Target, the protein with UniProt accession Q54MT0: MRPISLRLHERPITQVLFNREGDLLFVAAKDKLVSLWYTTNGERIGSYQCGGVVYSIDVSQDSKYLITASADAKARVWDVSSGRQLDSTDFEVSARSIEFSQGDKQILVVTDQVMGCQAKIHVFDFDKDEVRKLNKSYTLPSPQCKITQATWGPLNKTIFASCEDGAVRIYCTEKRELIKTILDHNKLVTRIEWTKHRIMFMTCSKDGTAKLYDTKTLKLLRTFDTGRPINAAGISPLKPHVILGGGQSAESVTTTKVDASQFKVRFFHIVYGEELGGLIGHIGPVHSICFTPDGKTFATGGEEGLVQVNHLDESYFEFDDDLVYNPPVQH

Starting nanobody (VHH): QVQLVESGGGLVQPGGSLRLSCAASGFTFSKYSMTWVRQAPGKGPEWIATILSGGSTMYDDSTKGRFTISRDNAKNTLYLQMTSLKPEDTALYYCAKEVWTYSPEGQYTFDYRGPGTQVTVSS

Predicted starting complex, target first:
Amino acid sequence: MRPISLRLHERPITQVLFNREGDLLFVAAKDKLVSLWYTTNGERIGSYQCGGVVYSIDVSQDSKYLITASADAKARVWDVSSGRQLDSTDFEVSARSIEFSQGDKQILVVTDQVMGCQAKIHVFDFDKDEVRKLNKSYTLPSPQCKITQATWGPLNKTIFASCEDGAVRIYCTEKRELIKTILDHNKLVTRIEWTKHRIMFMTCSKDGTAKLYDTKTLKLLRTFDTGRPINAAGISPLKPHVILGGGQSAESVTTTKVDASQFKVRFFHIVYGEELGGLIGHIGPVHSICFTPDGKTFATGGEEGLVQVNHLDESYFEFDDDLVYNPPVQH
Amino acid sequence: QVQLVESGGGLVQPGGSLRLSCAASGFTFSKYSMTWVRQAPGKGPEWIATILSGGSTMYDDSTKGRFTISRDNAKNTLYLQMTSLKPEDTALYYCAKEVWTYSPEGQYTFDYRGPGTQVTVSS
């Protein structure tokens, strides 16, 4: 099955994201633009222009509100269908990560660490019926290092922060304090992804590994070692599969030949840890991967500005049918 | 060389109907999504409706149910059928190539090239 290729953006993709229905795809990039597309045919619907690089986006459960975090030090709320900006709030520094709480009652925003300003985790109330959509904020204690992402834990009782020092830091939302630090990666954690129902989570790291944890116990269940920086993971809501993407930046490999296979997305079985296959299509590092909620489509976004939308066929859904334990035959 | 020429406007009473046309040339019309935009005196451009190259349509909430966008690819022509017109629909109407973009300055940015066609709704 050939993917649908979206070629609007000329700068690195920062995030691809499907809405809850799976019929809309949002694409954020370093060209200051978020584009909106129909999933099924890849037709562009509209665009939301920010004043700086768009690092992170999220969409409300009803698909009516888009939120953006950008390098112009703003978080913005947009009307999805019309593109109109409904609200914004200013920070002192770039906004790096943004996410709706489960139920869309709150918004989580991470701001950058620069000289003279610590990284902050902000929590806003979200009031869809008010003129000011973003209200009453508080901050969590700073981890005193750069934060790549913050995400709501189960039932909004915790906040997980992936950090540049290789840590995942977990905060209690009720007490507003740090309750746990997991330091299992030796380079920055790029992303945290949840399984369906948030019973497990996966960390991705520039150390070349992705790690799967039990959410309740925080026990490490499995490490996936790809040997190359991992920027993104997509966890299927339908099959026990994960798609890992990444690769080394072109800026860091200017003196060596680069094989396009290093940018392929790779499929792994979550339980057995076996690599199931891969797709070649990007000519630069993959930065974002997202499944539709029905698990039948996924999108990838790369440094070259390419987005690929893959509608999965019967061969994907048959990966597990042929998994049989066969010990290696020694000769 | 992109040319877009709007026509079909006029003076109508509230509740009336009009059909606007946009003649397009200088590009492969059938490959592009097309949009109707309006601009009332003292206001920024407003998105009305878009028809995608594949035929799907989208409407702003203010005009949904009253306006119908359509296209004739053989004639390189975009249409807007307007019904149940209200005084607040009074504006200069333009067609634009491509879909909406909303700017950080708080307004739509469209690439419209034509003179527009005036619609005036008054009793």

The site centres on two stretches of the target, Glu43 to Gly51 and Trp78 to Gln85, with Tyr38 alongside. The binder's CDR3 runs along a target strand, where its Trp100 and Tyr102 form backbone hydrogen bonds with target Ser47 and, for Tyr102, Gln49. CDR2 meets target Tyr38, Glu43 and Ile45, while framework residues Trp47 and Asp60 reach target Ser82 and Arg84, respectively. Numbering is sequential along each chain and follows no antibody scheme.

All structures and effects described here are computed, and none has been confirmed by experiment.

## Trp100Phe

The Trp100Phe mutant is predicted to bind the target far less avidly than the starting design. In CDR3, Trp100 touches both stretches of the site, at target Gly46, Ser47 and Tyr48 and at Ser82 and Gly83. With phenylalanine, the binder cannot be placed reliably. The smaller ring probably fails to span the surface that the indole covers. The starting design remains the current lead.

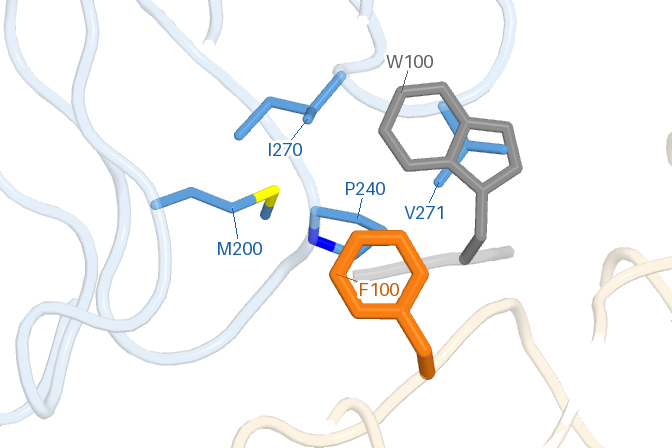
Trp100Phe near target Met200, Pro240, Ile270 and Val271, with the old binder laid onto the new pose, the old side chain gray, the new one orange and target residues blue. Only one of the repeated predictions is pictured each time, with dashes for its possible hydrogen bonds; a bond that most other predictions lack is treated as absent in the text.

## Leu52Phe

For the Leu52Phe mutant, we'd expect binding to be slightly stronger than the current lead's. Leu52, in CDR2, rests against target Tyr38 and Glu43. Phenylalanine keeps both contacts and also reaches target Ile45, suggesting that the larger ring covers this partly hydrophobic patch better. Elsewhere, binder Met58 gains contact with target Ser81, while binder Gly54 loses its backbone hydrogen bond to Glu43. Phe52 is carried forward.

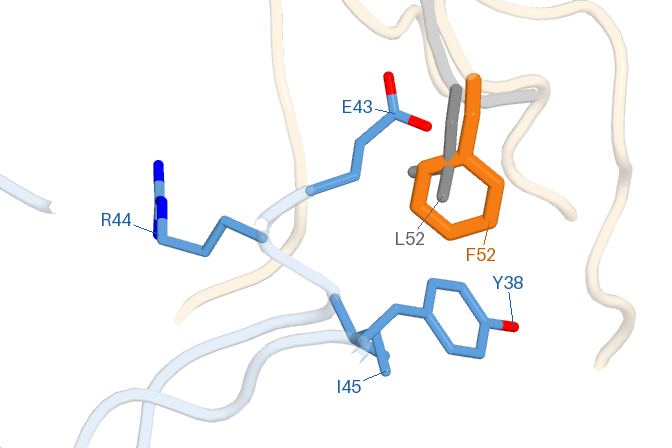
Leu52Phe with target Tyr38, Glu43, Arg44 and Ile45.

## Ser33Lys/Ser103His

The Ser33Lys/Ser103His mutant, set against the current lead, is modelled as a much weaker binder. Ser33 in CDR1 only grazes target Glu43, as Ser103 in CDR3 does target Gln49. Lysine could in principle pair with the glutamate, but no dependable binding arrangement emerges. Either larger side chain may crowd its surroundings, and their effects cannot be separated. Neither is kept.

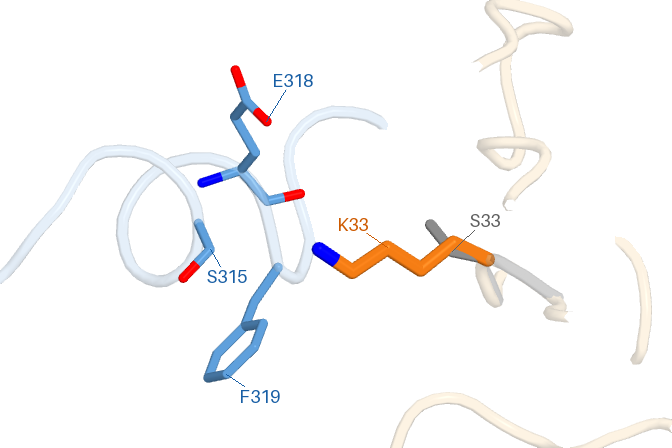
Ser33Lys near target Ser315, Glu318 and Phe319, with the old binder laid onto the new pose.

## Ser33Val/Glu98Tyr

The binder is changed by Ser33Val/Glu98Tyr, and predicted binding is severely impaired. Glu98 in CDR3 forms a salt bridge with target Arg44, while Ser33 lies at the edge of target Glu43. The mutant's placement is uncertain. Losing the charge pair is a plausible cause, though a branched valine at position 33 could also contribute. The current lead stands.

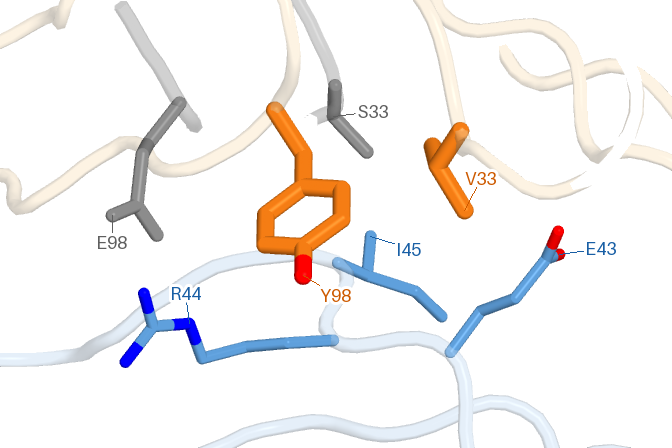
Ser33Val/Glu98Tyr with target Glu43, Arg44 and Ile45.

## Ser33Ala/Ser103Asn

The Ser33Ala/Ser103Asn mutant is expected to bind the target more avidly than the current lead. Like the serines they replace, Ala33 and Asn103 only brush target Glu43 and Gln49, respectively. The contacts do not explain the gain, and neither mutation can take the credit alone. Both join Phe52 in the current lead.

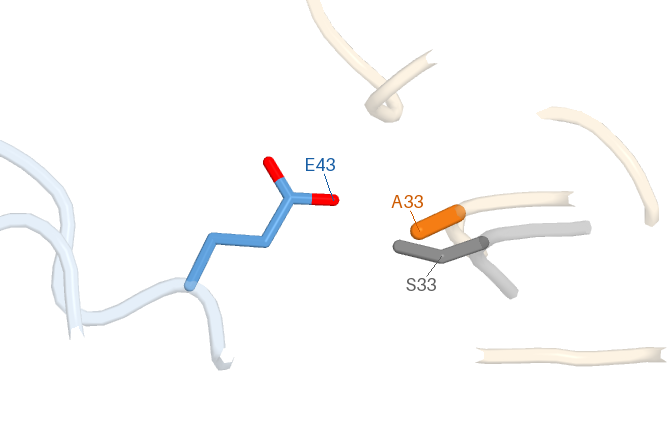
Ser33Ala beside target Glu43.

## Thr101Val/Asn103Ser

For the Thr101Val/Asn103Ser mutant, we'd expect binding to be far weaker than the current lead's. In CDR3, Thr101 lies against target Ser47 and Asn103 skims target Gln49, but the mutant has no well-defined position on the target. Valine is close to threonine in shape and lacks its hydroxyl, so polarity may matter here. The simultaneous return to Ser103 clouds that reading, and both mutations are dropped.

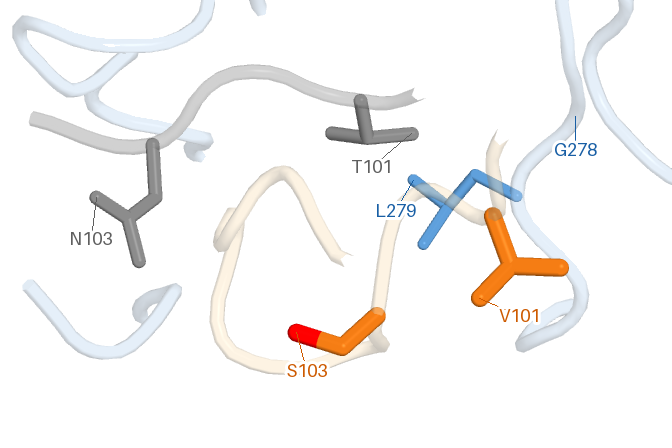
Thr101Val/Asn103Ser near target Gly278 and Leu279, with the old binder overlaid on the new pose.

## Asn103Ser/Tyr108Phe

The Asn103Ser/Tyr108Phe mutant, compared with the current lead, is predicted to be a much weaker binder. Tyr108 in CDR3 hydrogen-bonds to the backbone of target Ser82 and contacts both Ser82 and Arg84. The mutant docks differently: Phe108 makes a backbone hydrogen bond to target Asp313 and lies against Ser315, Tyr316 and Phe319, while binder Ser103 has no consistent partner. Removing the tyrosine hydroxyl may release an anchor at the original site, although this pair cannot establish that. Neither mutation is retained.

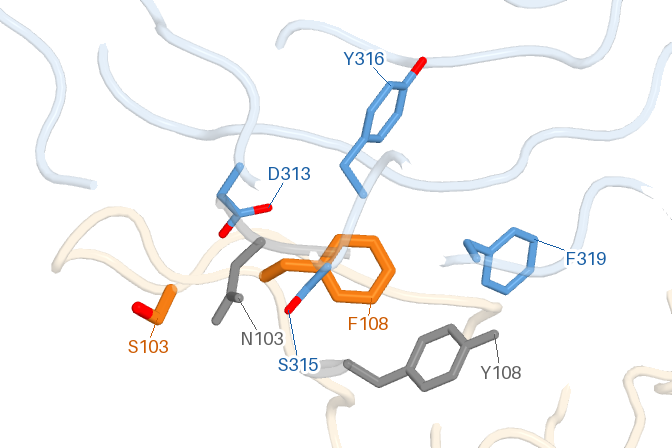
Asn103Ser/Tyr108Phe with target Asp313, Ser315, Tyr316 and Phe319, the old binder laid onto the new pose.

## Asn103Gly

The binder is changed by Asn103Gly alone, and what follows is a large loss of computed binding. The light contact with target Gln49 disappears, and the binder adopts another pose. So marginal a contact hardly accounts for the loss. Glycine allows more backbone freedom than asparagine or serine, and may loosen CDR3 next to the segment that pairs with the target strand. Asn103 stays.

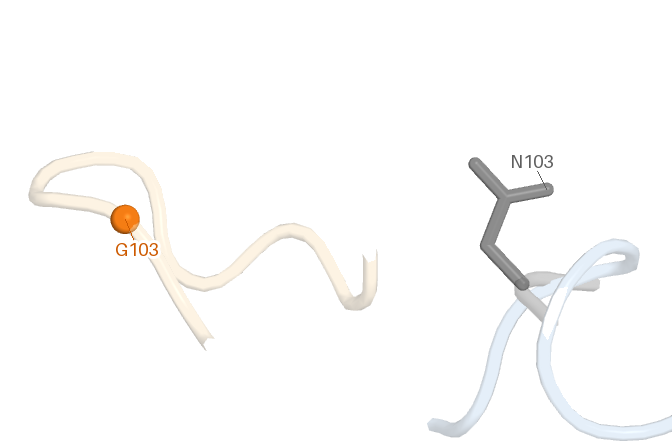
Asn103Gly with the old binder laid onto the new pose and no target residue close enough to draw.

## Glu98Trp/Asn103Ser

The Glu98Trp/Asn103Ser mutant is predicted to bind far less avidly than the current lead. Tryptophan cannot reproduce the salt bridge from Glu98 to target Arg44, and no trustworthy complex is obtained. As with tyrosine, a bulky neutral ring may suit position 98 poorly. However, the change beside target Gln49 could matter too, since every mutant carrying Asn103Ser has fared badly. The current lead is unchanged.

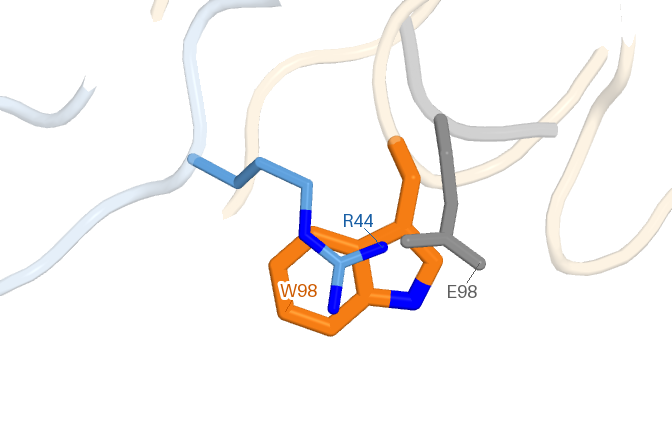
Glu98Trp beside target Arg44.

## Val99Thr

For the Val99Thr mutant, we'd expect binding to be stronger than the current lead's. Val99 in CDR3 sits against target Arg44, Ile45 and Gly46. Threonine keeps the packing with Arg44 and Ile45, and adds a backbone hydrogen bond to Arg44 and a hydrogen bond to the backbone of Ile45. Binder Trp100 also gains a backbone hydrogen bond to Arg44.

Threonine probably suits this spot because it preserves valine's branched shape while offering a hydroxyl to the target's polar main chain. Thr99 is carried forward with Ala33, Phe52 and Asn103.

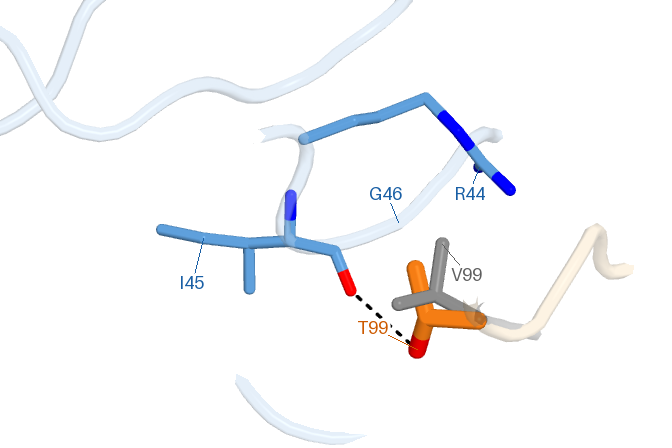
Val99Thr with target Arg44, Ile45 and Gly46.

## Trp100Gln

The Trp100Gln mutant, set against the current lead, is computed to be a far weaker binder. Trp100 bonds through its backbone to target Arg44 and Ser47 and bridges the strand and the Ser82 to Gly83 loop. Glutamine has the same backbone groups, yet the binder finds no convincing fit. Together with the phenylalanine result, this suggests that the broad indole ring is what holds the position. Trp100 is kept.

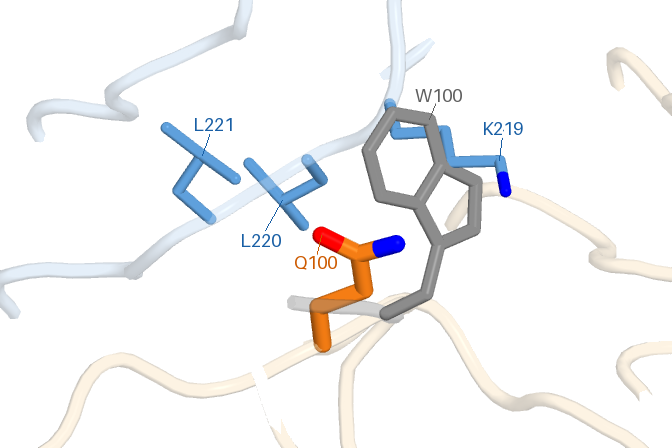
Trp100Gln near target Lys219, Leu220 and Leu221, with the old binder overlaid on the new pose.

## Ser53Tyr/Thr101Gln

The binder is changed by Ser53Tyr/Thr101Gln, and the predicted result is a sharp impairment of binding. In CDR2, Tyr53 keeps the backbone hydrogen bond to target Glu43 but trades serine's side-chain hydrogen bond for packing. In CDR3, Gln101 still touches target Ser47 and adds packing and a hydrogen bond with Gln49.

Elsewhere, binder Gly54 gains a backbone hydrogen bond to target Glu43, binder Ser56 meets target Tyr38, and binder Glu98 recovers a salt bridge to Arg44 that the current lead lacks. Against that, backbone hydrogen bonds are lost from binder Ala33 to Glu43 and from binder Thr99 and Trp100 to Arg44. The larger side chains may shift the loops out of a closer fit, though neither can be singled out. Both are discarded.

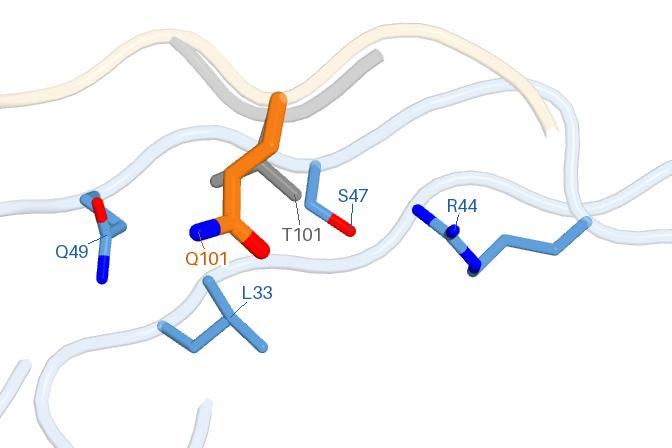
Thr101Gln with target Leu33, Arg44, Ser47 and Gln49.

## Thr101Tyr

The Thr101Tyr mutant is expected to bind the target much less avidly than the current lead. Thr101 contacts target Ser47 from between the two binder residues that pair with the strand. With tyrosine there, the docking becomes unreliable, perhaps because the large ring disturbs that pairing. Since valine and glutamine also appear in poor mutants, the position may need both small size and polarity. Thr101 remains.

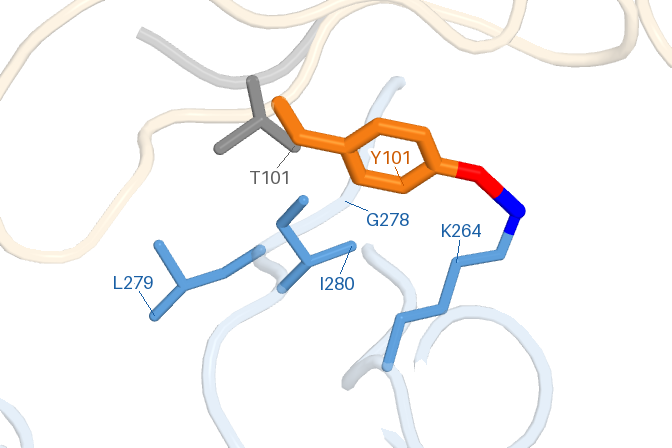
Thr101Tyr near target Lys264, Gly278, Leu279 and Ile280, with the old binder laid onto the new pose.

## Tyr108Phe

For the Tyr108Phe mutant, we'd expect binding to be far weaker than the current lead's. Tyr108 hydrogen-bonds to the backbone of target Ser82, and with phenylalanine the complex cannot be modelled with confidence. Asn103 is intact this time, so removing the hydroxyl is enough to cause the drop. Its hydrogen bond probably pins this side of CDR3 to the target loop, and Tyr108 is retained.

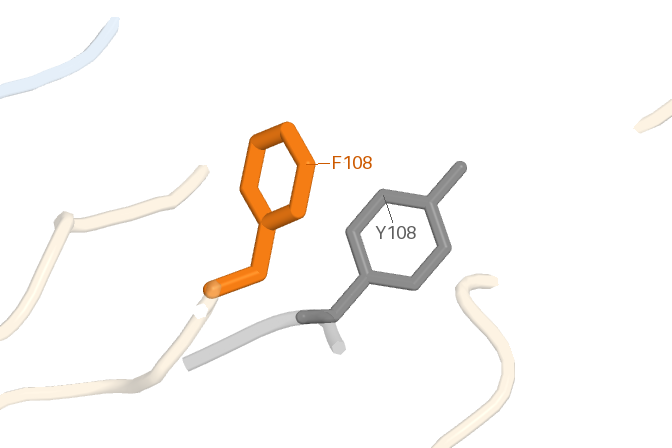
Tyr108Phe with the old binder overlaid on the new pose and no target residue near enough to show.

## What the target favors

The best design carries Ser33Ala/Leu52Phe/Val99Thr/Ser103Asn. It is predicted to bind far better than the starting design, and its interface is modelled with confidence.

Its sequence: QVQLVESGGGLVQPGGSLRLSCAASGFTFSKYAMTWVRQAPGKGPEWIATIFSGGSTMYDDSTKGRFTISRDNAKNTLYLQMTSLKPEDTALYYCAKETWTYNPEGQYTFDYRGPGTQVTVSS

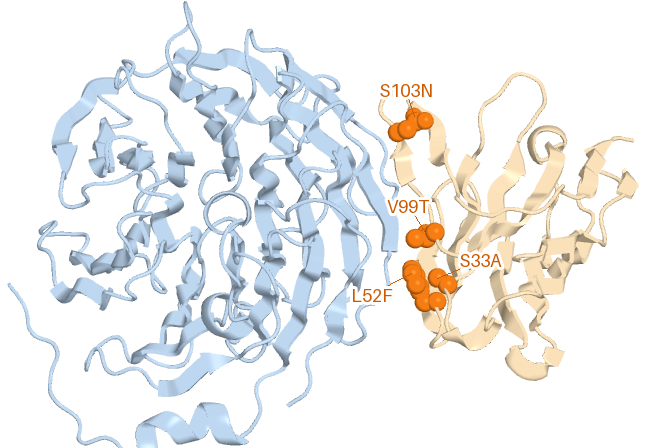
The whole final complex, with the target pale blue, the binder pale orange and the side chains that differ from the start as orange spheres.

The predictions favor a CDR3 that pairs with the backbone of target Ser47 and Gln49 through binder Trp100 and Tyr102. Single mutations support the full indole at position 100, a compact hydroxyl-bearing threonine at 99, and tyrosine at 108 to bond with the backbone of target Ser82. Small, polar threonine is the best residue tried at 101.

Around this core, binder Phe52 gives a slight advantage over leucine against target Tyr38, Glu43 and Ile45, and binder Ser53 hydrogen-bonds to Glu43. Binder Ala33 and Asn103 are favored as a pair. The framework contacts, Trp47 with target Ser82 and Asp60 with target Arg84, persist but are untested.

The predictions argue against shrinking binder Trp100, removing the hydroxyl of Tyr108, or placing tyrosine at 101 or glycine at 103. Larger residues at 33 and 53 and aromatics at 98 also look unfavorable, though that evidence comes only from double mutants.